Recognition of a Chloroflexota glutaredoxin domain by an antibody Fv

The target is a glutaredoxin domain-containing protein from Chloroflexota, possibly represented here by a single domain. Its binding site combines a helix with neighboring strands and loops.

Target sequence: MINETLEPIIMYKSTTCPHSWSVERWLKSKNINTTFINIDKEPGARAVVQSLNNGYASVPTLIFPDGTQLTEPSFRQLRHKLGIQSPTLSQRLKGLFGR

Starting Fv: VH: EVKLEESGGGLVQPGGSMKLSCAASGFNFRNYAIDWVRQSPEKGLEWVAEIESKANGYAIHYAESVKGRFTVSRDDSKSSVYLQMNSLRAEDTGIYYCSGPAYQYWGQGTLVTVSA VL: QVVLTQSPGIMSASPGEKVTITCSASSSSYLHYWFQQKPGTSPKLWIYSTRVLASGVPARFRGSGSGTSYSLTISRMEAEDAATYYCQQAKEGTVTFGGGTKLEIK

Modelled complex:
Amino acid sequence: MINETLEPIIMYKSTTCPHSWSVERWLKSKNINTTFINIDKEPGARAVVQSLNNGYASVPTLIFPDGTQLTEPSFRQLRHKLGIQSPTLSQRLKGLFGR
Amino acid sequence: EVKLEESGGGLVQPGGSMKLSCAASGFNFRNYAIDWVRQSPEKGLEWVAEIESKANGYAIHYAESVKGRFTVSRDDSKSSVYLQMNSLRAEDTGIYYCSGPAYQYWGQGTLVTVSA
Amino acid sequence: QVVLTQSPGIMSASPGEKVTITCSASSSSYLHYWFQQKPGTSPKLWIYSTRVLASGVPARFRGSGSGTSYSLTISRMEAEDAATYYCQQAKEGTVTFGGGTKLEIK
């Protein structure tokens, strides 16, 4: 098995996409290991996103270490995806302090 | 069924010119970038050029080794991509493929031999 | 310009063996593809976005890596996996391929 702690999220973005800026800033603020690929600057990147999204160059598009994908995610979807990977702190705090 | 078919290869002298064609069918050609990639025993696979879709301004990128000598173009009405090769050199010898979308499909290739 | 170095250049594996092919980049890169090519045929897209298997690729294949170190792994070698494998990246406005790894069946 590949060591998943060494595998970054791969995030495709574009230069002028406000949603991409917001997600990038959020991931960086949380110190989440991510490789960012700008589809306007890197040859072939747009075509990869189109293959991932049934022909649409939709950004941001994230490929997680387990191979799953989120396209144009809400922050709720991002927290859910990442909280599933680290859910125990919130649950443990609830257990310690009650309600 | 997706098909890409290259044509126009052959024997040419150094300094000569040649135009390759790639005819595409079975996918929405006008929505995707198309790449030219060549292959030789000495250098293996080598990217040559990419031309983007209309939606991305038909942007063109070239490998440094071919800039100023090769010109890529496309005709969406014919679902075709072209590679005009000028000032050919021995190191341009190889099998030339067109490929897309996102390298998902490749033609059978056309052989270009640059020899005196 | 990013140079991709594949290792090994040639290898053999018996049916059922685990196979690992590596691709090292001269500087940090991404957008890694893997292609499979058999003699007399065109390359086939095998893995894209570093870790996503192309359509029809058997689940025994895996792509992984980041930065300068990437690999293609076959959990159990099959005779049909004998082929040449190429890695590819696109960074700094250019596209480069590795030199290939020829995988033979014992």
């Amino acid at each position: 098995m590949i060591n998943e702690t060494l595998e970054p999220i791969i995030m495709y973005k574009s230069t002028t996409c406000p949603h991409s800026w917001s997600v990038e800033r959020w991931l960086k603020s949380k110190n989440i290991n991510t490789t960012f690929i700008n589809i306007d600057k890197e040859p072939g990147a747009r075509a990869v996103v189109q293959s991932l999204n049934n022909g649409y160059a939709s950004v941001p598009t994230l490929i997680f270490p387990d191979g799953t994908q989120l396209t144009e995610p809400s922050f709720r979807q991002l927290r859910h995806k990442l909280g599933i990977q680290s859910p125990t702190l919130s649950q443990r705090l609830k257990g310690l302090f009650g309600r | 069924e997706v098909k890409l078919e290259e044509s126009g290869g052959g024997l040419v002298q150094p300094g000569g010119s040649m135009k390759l064609s790639c005819a595409a069918s079975g996918f929405n050609f006008r929505n995707y970038a198309i790449d030219w990639v060549r292959q030789s025993p000495e250098k293996g696979l080598e990217w040559v050029a990419e031309i983007e879709s209309k939606a991305n301004g038909y942007a063109i990128h070239y490998a440094e080794s071919v800039k100023g000598r090769f010109t890529v173009s496309r005709d969406d009405s014919k679902s075709s991509v072209y590679l005009q090769m000028n000032s050919l050199r021995a190191e341009d010898t190889g099998i030339y493929y067109c490929s897309g979308p996102a390298y998902q499909y490749w033609g059978q290739g056309t052989l270009v031999t640059v020899s005196a | 310009q990013v140079v991709l170095t594949q290792s090994p250049g040639i290898m053999s594996a018996s049916p059922g063996e685990k196979v690992t092919i590596t691709c090292s980049a001269s500087s940090s890169s991404y957008l890694h593809y893997w292609f499979q090519q058999k003699p007399g045929t065109s390359p086939k897209l095998w893995i894209y976005s570093t870790r996503v298997l192309a359509s029809g690729v058997p689940a025994r294949f895996r792509g992984s890596g980041s930065g300068t170190s990437y690999s293609l792994t076959i959990s159990r070698m099959e005779a049909e996996d004998a082929a040449t494998y190429y890695c590819q990246q696109a960074k700094e406005g250019t596209v480069t391929f590795g030199g290939g790894t020829k995988l033979e069946i014992k």

HC and LC denote the binder's heavy and light chains, each numbered sequentially rather than by an antibody convention. All structures and binding outcomes here are computed, not measured. Each candidate is built on the running best, initially the starting Fv, and compared with it.

1. With LC K91->Q, the binder may well bind the target far less avidly, according to the model. The lysine, in CDR-L3, only grazes target E42. Glutamine removes a positive charge near that acid, and the candidate cannot be placed reliably on the target.

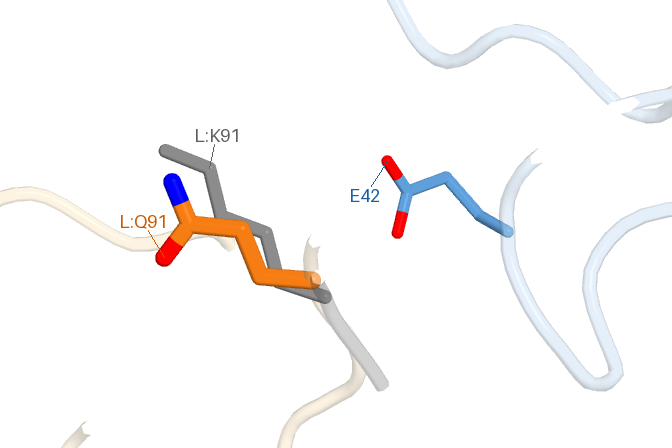
LC K91->Q beside target E42, with the old side chain gray, the new one orange and target residues blue. Throughout, dashed lines are the polar contacts of just the one model drawn; the text follows the consensus of the predictions, so the two can differ.

2. The short version for LC K91->N: likely much worse predicted binding. This shorter amide also leaves the complex uncertain. Both neutral replacements fare badly, suggesting that the charge matters more than the lysine's faint contact implies.

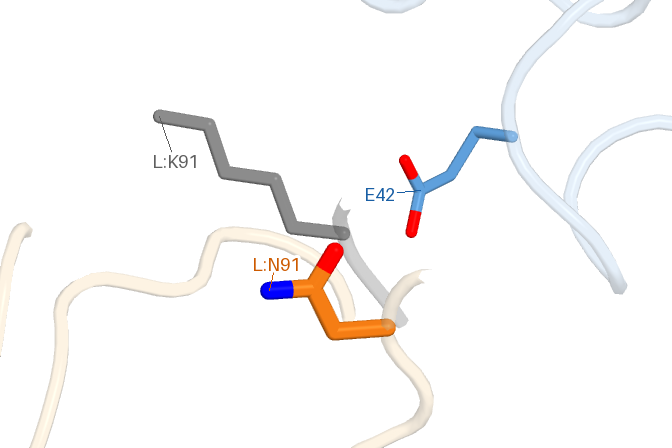
LC K91->N beside target E42.

3. Modeling suggests that, upon LC S49->F, T50->F and V52->W, the binder loses much of its affinity. In CDR-L2, S49 hydrogen-bonds to target Y12, while T50 and V52 brush target I10 and I63. No dependable arrangement emerges with the aromatic rings. Crowding is plausible, but no single edit can be blamed.

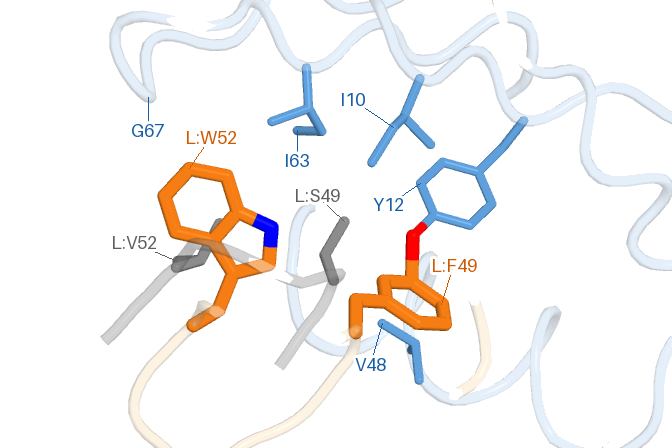
LC S49->F and V52->W with target I10, Y12, V48, I63 and G67.

4. In the HC Y32->W, HC A102->R and LC R51->G variant, predicted recognition is far poorer than in the running best. HC Y32 (CDR-H1) rests against target Q50, and HC A102 (CDR-H3) against target A47 and V48. LC R51 (CDR-L2) hydrogen-bonds to the target backbone at P8, I63 and F64, which a glycine side chain cannot do. The new binding mode is unresolved, and the edits' effects cannot be separated.

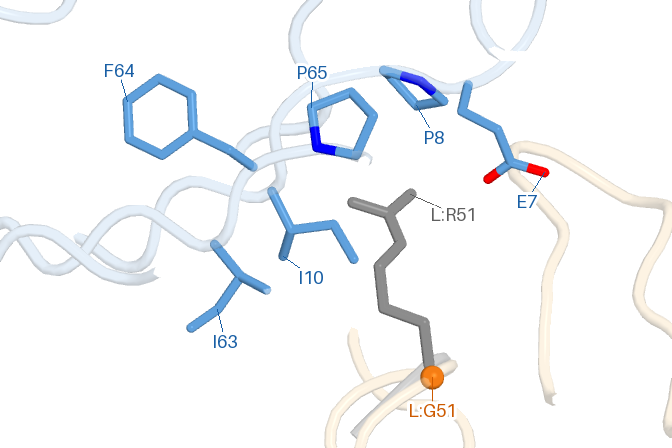
LC R51->G, laid onto the earlier design's pose, with target E7, P8, I10, I63, F64 and P65.

5. As long as HC N56->A, HC A102->M and LC Y30->H are included, the binder is expected to underperform the running best badly. HC N56 (CDR-H2) hydrogen-bonds to target R46, and LC Y30 (CDR-L1) lies against target T35, I37 and E42. The edits remove that amide, shrink that ring and add bulk beside target A47 and V48. Any could contribute, and no reliable complex is found.

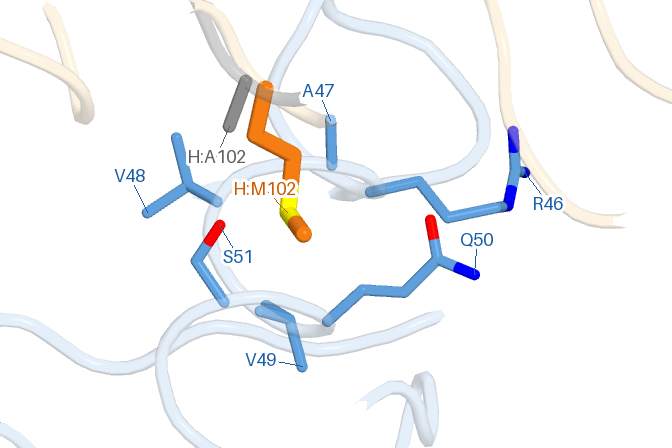
HC A102->M, laid onto the earlier design's pose, with target residues R46 through S51.

6. HC Q104->K is likely an improvement in predicted binding. Neither side chain at this CDR-H3 position keeps a steady hold on the target, so contacts do not explain the gain. The edit is carried forward.

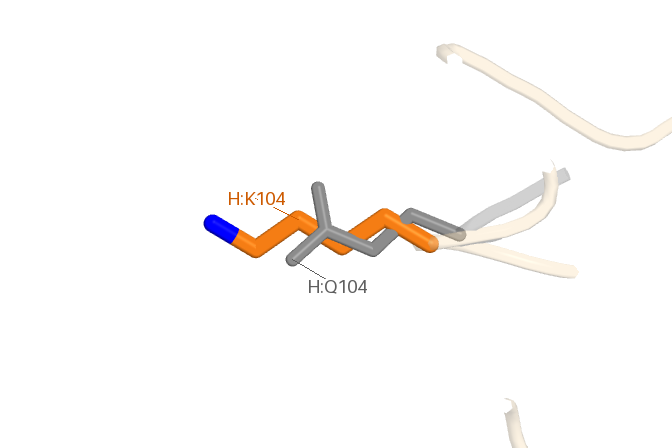
HC Q104->K, with no target residue close enough to draw.

7. With LC E92->D, the binder may well bind more avidly in the model. Both versions of this CDR-L3 residue make a backbone hydrogen bond to target E42, and both put a negative charge near it. The shorter side chain may fit better, though the unchanged contacts offer no explanation. The edit is kept.

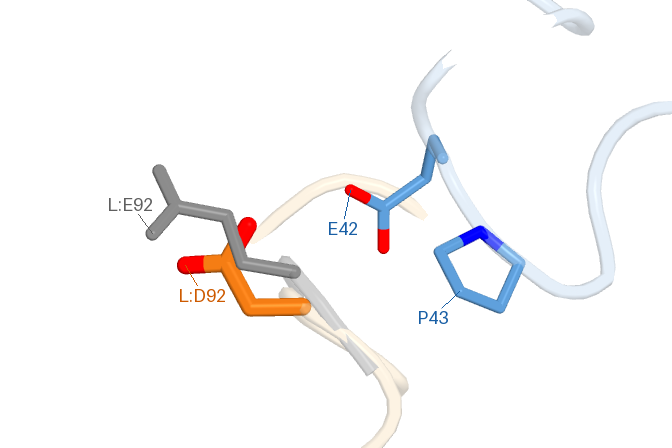
LC E92->D with target E42 and P43.

8. The short version for HC G57->K, LC T50->V and LC A90->T: likely better predicted binding. Valine swaps threonine's hydroxyl for a methyl and settles against target I10, a natural nonpolar pairing. LC T90 (CDR-L3) now brushes target E42 and P43, while HC K57 (CDR-H2), like the glycine, makes no lasting contact. LC L31 also gains contact with target E42, and framework LC Y48 with target S51. All three edits are kept and share the credit.

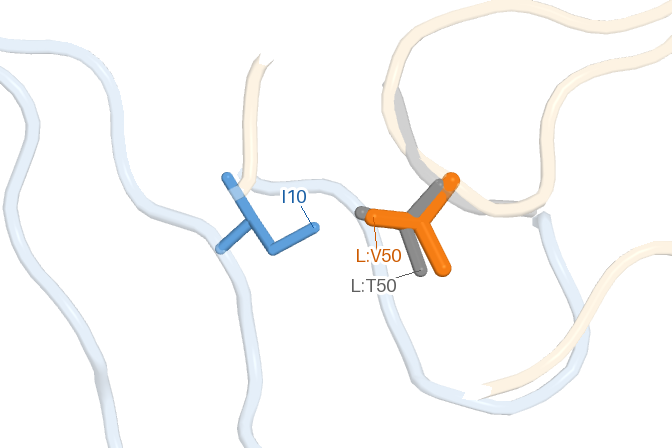
LC T50->V beside target I10.

9. Modeling suggests that, upon HC A102->Y, the binder loses a great deal of affinity. Alanine fits against target A47 and V48, whereas tyrosine meets A47 and S51. LC L31 shifts from target E42 to V48, LC Y48 loses V48, and HC H61 loses target P43. The ring probably needs more room than the helix allows, and the running best stands.

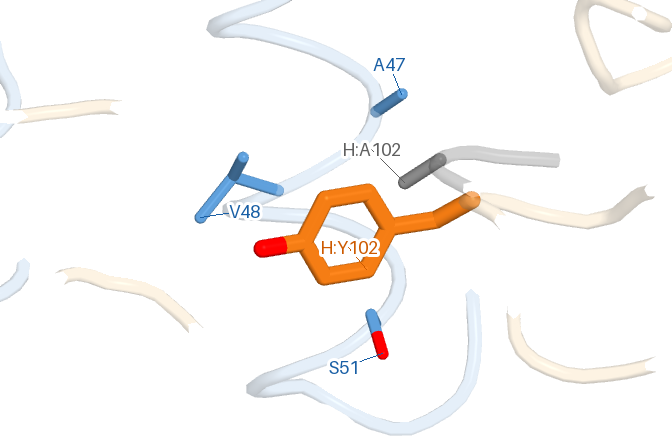
HC A102->Y with target A47, V48 and S51.

10. In the LC S49->N variant, computed recognition is far poorer than in the running best. Serine hydrogen-bonds to target Y12. Asparagine can form hydrogen bonds too, yet yields no trustworthy complex, suggesting that size and geometry matter here as well as polarity.

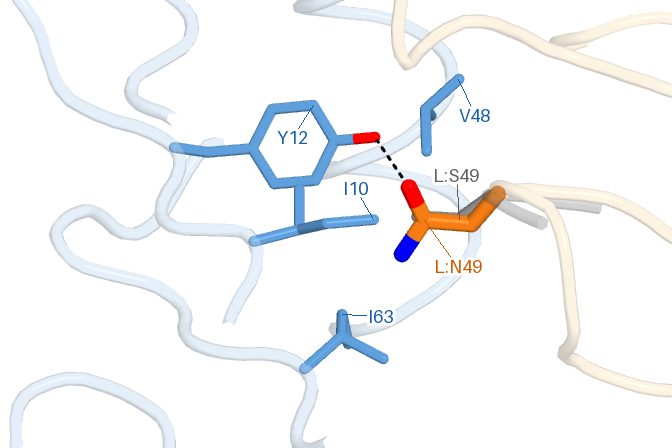
LC S49->N with target I10, Y12, V48 and I63.

11. As long as HC N31->K, LC S49->I and LC G93->I are included, the binder is predicted to fall far short of the running best. LC I49 touches target I10, Y12, V48 and I63 but gives up the hydrogen bond. HC K31 (CDR-H1) moves from the edge of target Q50 to G55, which HC Y32 also engages, and LC I93 (CDR-L3) presses closer to target P43. The contacts lost in candidate 9 by HC H61, LC L31 and LC Y48 vanish again. Added bulk may be shifting the interface, though no edit is isolated.

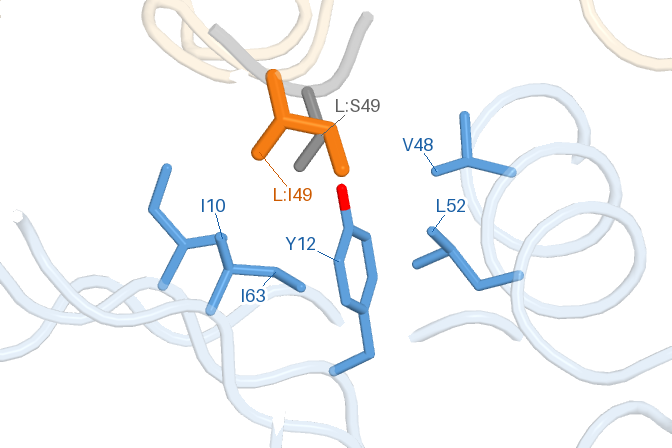
LC S49->I with target I10, Y12, V48, L52 and I63.

12. LC L31->N is likely a large setback for predicted binding. The CDR-L1 leucine nestles among target Y12, E42, G44 and A45. Asparagine only skims target I37, P43, A45 and V48, and LC Y48 loses target S51. A polar amide seems a poor filler for this largely nonpolar spot.

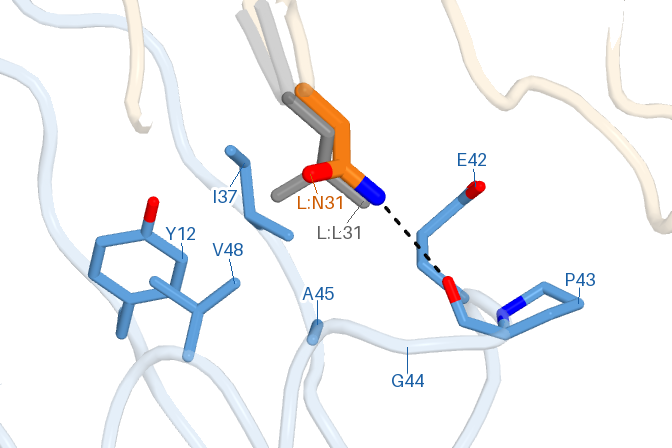
LC L31->N with target Y12, I37, E42, P43, G44, A45 and V48.

13. With LC Y33->I, the binder may well bind far less avidly, by the model's estimate. The CDR-L1 tyrosine leans on target V48. Isoleucine makes no steady contact, and LC L31 loses target E42. The ring's reach appears necessary, and hydrophobicity alone insufficient.

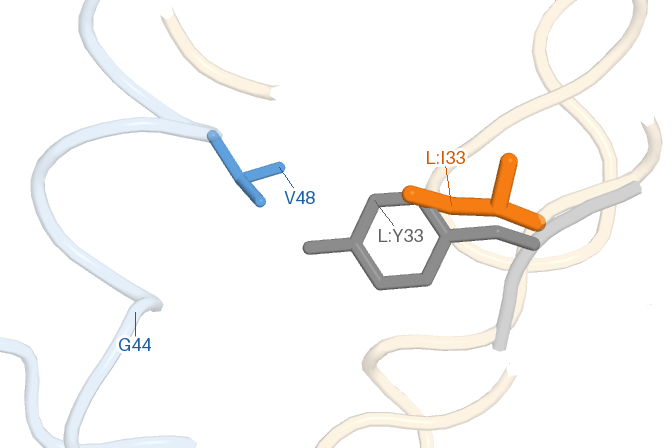
LC Y33->I with target G44 and V48.

14. The short version for HC E52->Y: likely worse predicted binding, though less drastically so. The CDR-H2 glutamate lightly touches target P43 and G44. Tyrosine lies against P43, and LC L31 gains target V48. These added contacts do not explain the decline, and the edit is dropped.

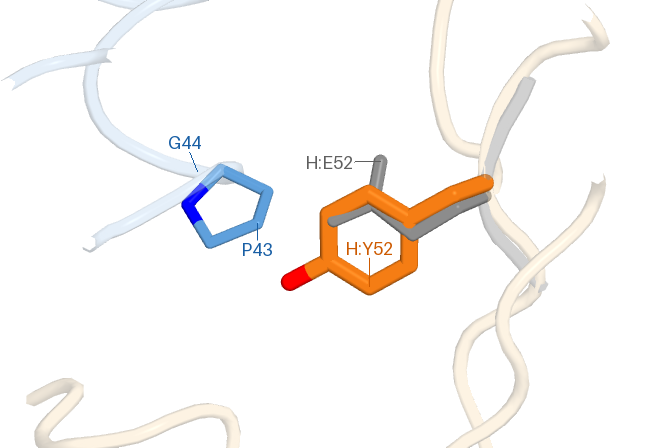
HC E52->Y with target P43 and G44.

15. Modeling suggests that, upon LC D92->K, the binder roughly retains its affinity. The backbone hydrogen bond to target E42 persists, and the like-charge pairing disappears without evident benefit. Charge therefore seems to matter little here. Aspartate stays.

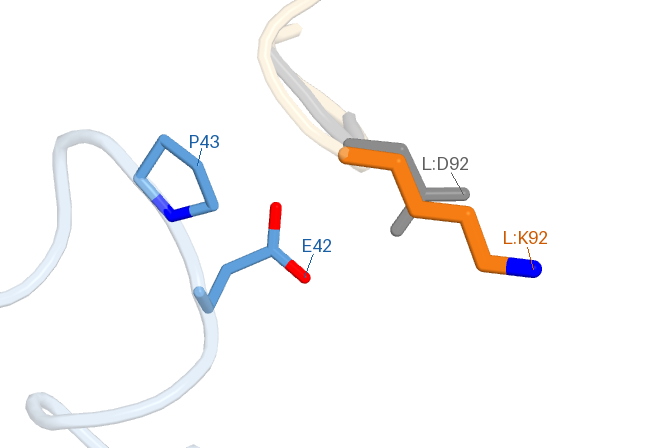
LC D92->K with target E42 and P43.

16. In the LC L31->H variant, predicted recognition is far poorer than in the running best. Histidine hydrogen-bonds to target Y12 and contacts I37 and V48, abandoning leucine's hold on E42, G44 and A45. HC E50 and LC T90 gain contacts around target P43, but LC Y48 loses target S51, LC V52 loses target L52, and LC D92 loses its hydrogen bond. As with asparagine, a polar replacement appears to unsettle the surrounding fit.

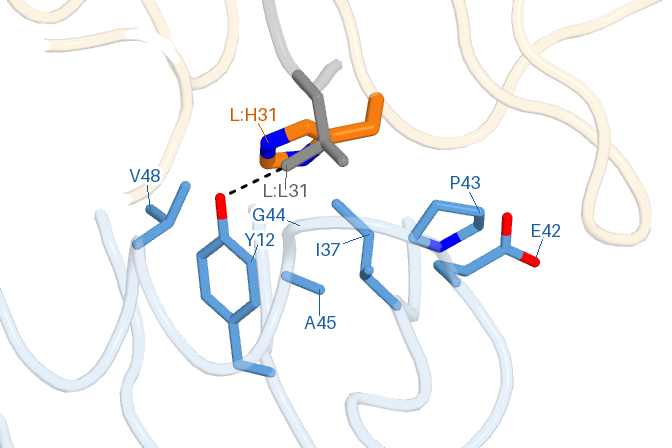
LC L31->H with target Y12, I37, E42, P43, G44, A45 and V48.

The overall best is candidate 8, carrying HC G57->K, HC Q104->K, LC T50->V, LC A90->T and LC E92->D. Its interface is confidently modeled, and it is predicted to bind far better than the starting Fv.

Final Fv: VH: EVKLEESGGGLVQPGGSMKLSCAASGFNFRNYAIDWVRQSPEKGLEWVAEIESKANKYAIHYAESVKGRFTVSRDDSKSSVYLQMNSLRAEDTGIYYCSGPAYKYWGQGTLVTVSA VL: QVVLTQSPGIMSASPGEKVTITCSASSSSYLHYWFQQKPGTSPKLWIYSVRVLASGVPARFRGSGSGTSYSLTISRMEAEDAATYYCQQTKDGTVTFGGGTKLEIK

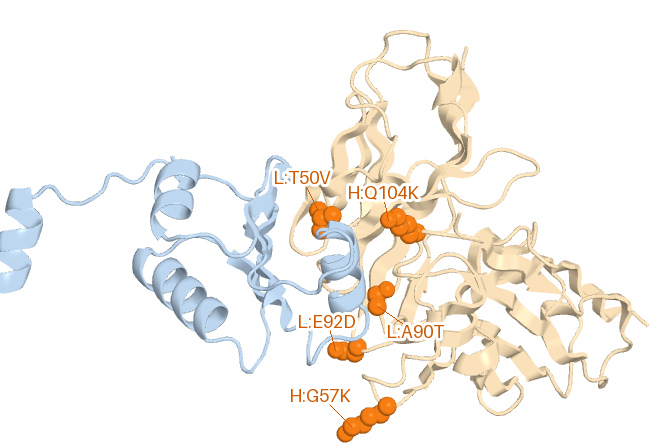
The final complex, with the target pale blue, the binder pale orange and side chains that differ from the start as orange spheres.

The predictions favor an interface carried mainly by the light chain. Single edits support leucine at LC 31 against target Y12, G44 and A45, an aromatic ring at LC 33 reaching target V48, and a small hydroxyl at LC 49 for target Y12. They also favor a small residue at HC 102 against the helix, and lysine at LC 91 near target E42. LC 92 bonds through backbone and accepts aspartate or lysine. Lysine at HC 104 helps for reasons the contacts do not reveal.

Other preferences rest on the modeled structure and on grouped edits. LC R51 forms a salt bridge with target E7 and hydrogen bonds to the backbone of P8 and I63. Valines at LC 50 and 52 cover target I10, L52 and I63, while tyrosines at LC 30, LC 48 and HC 32 lie along the strands and helix.

The predictions disfavor added bulk at LC 49 and HC 102, polar replacements at LC 31, neutral amides at LC 91 and tyrosine at HC 52. On this target, a new contact seems worth little if it displaces those already in place.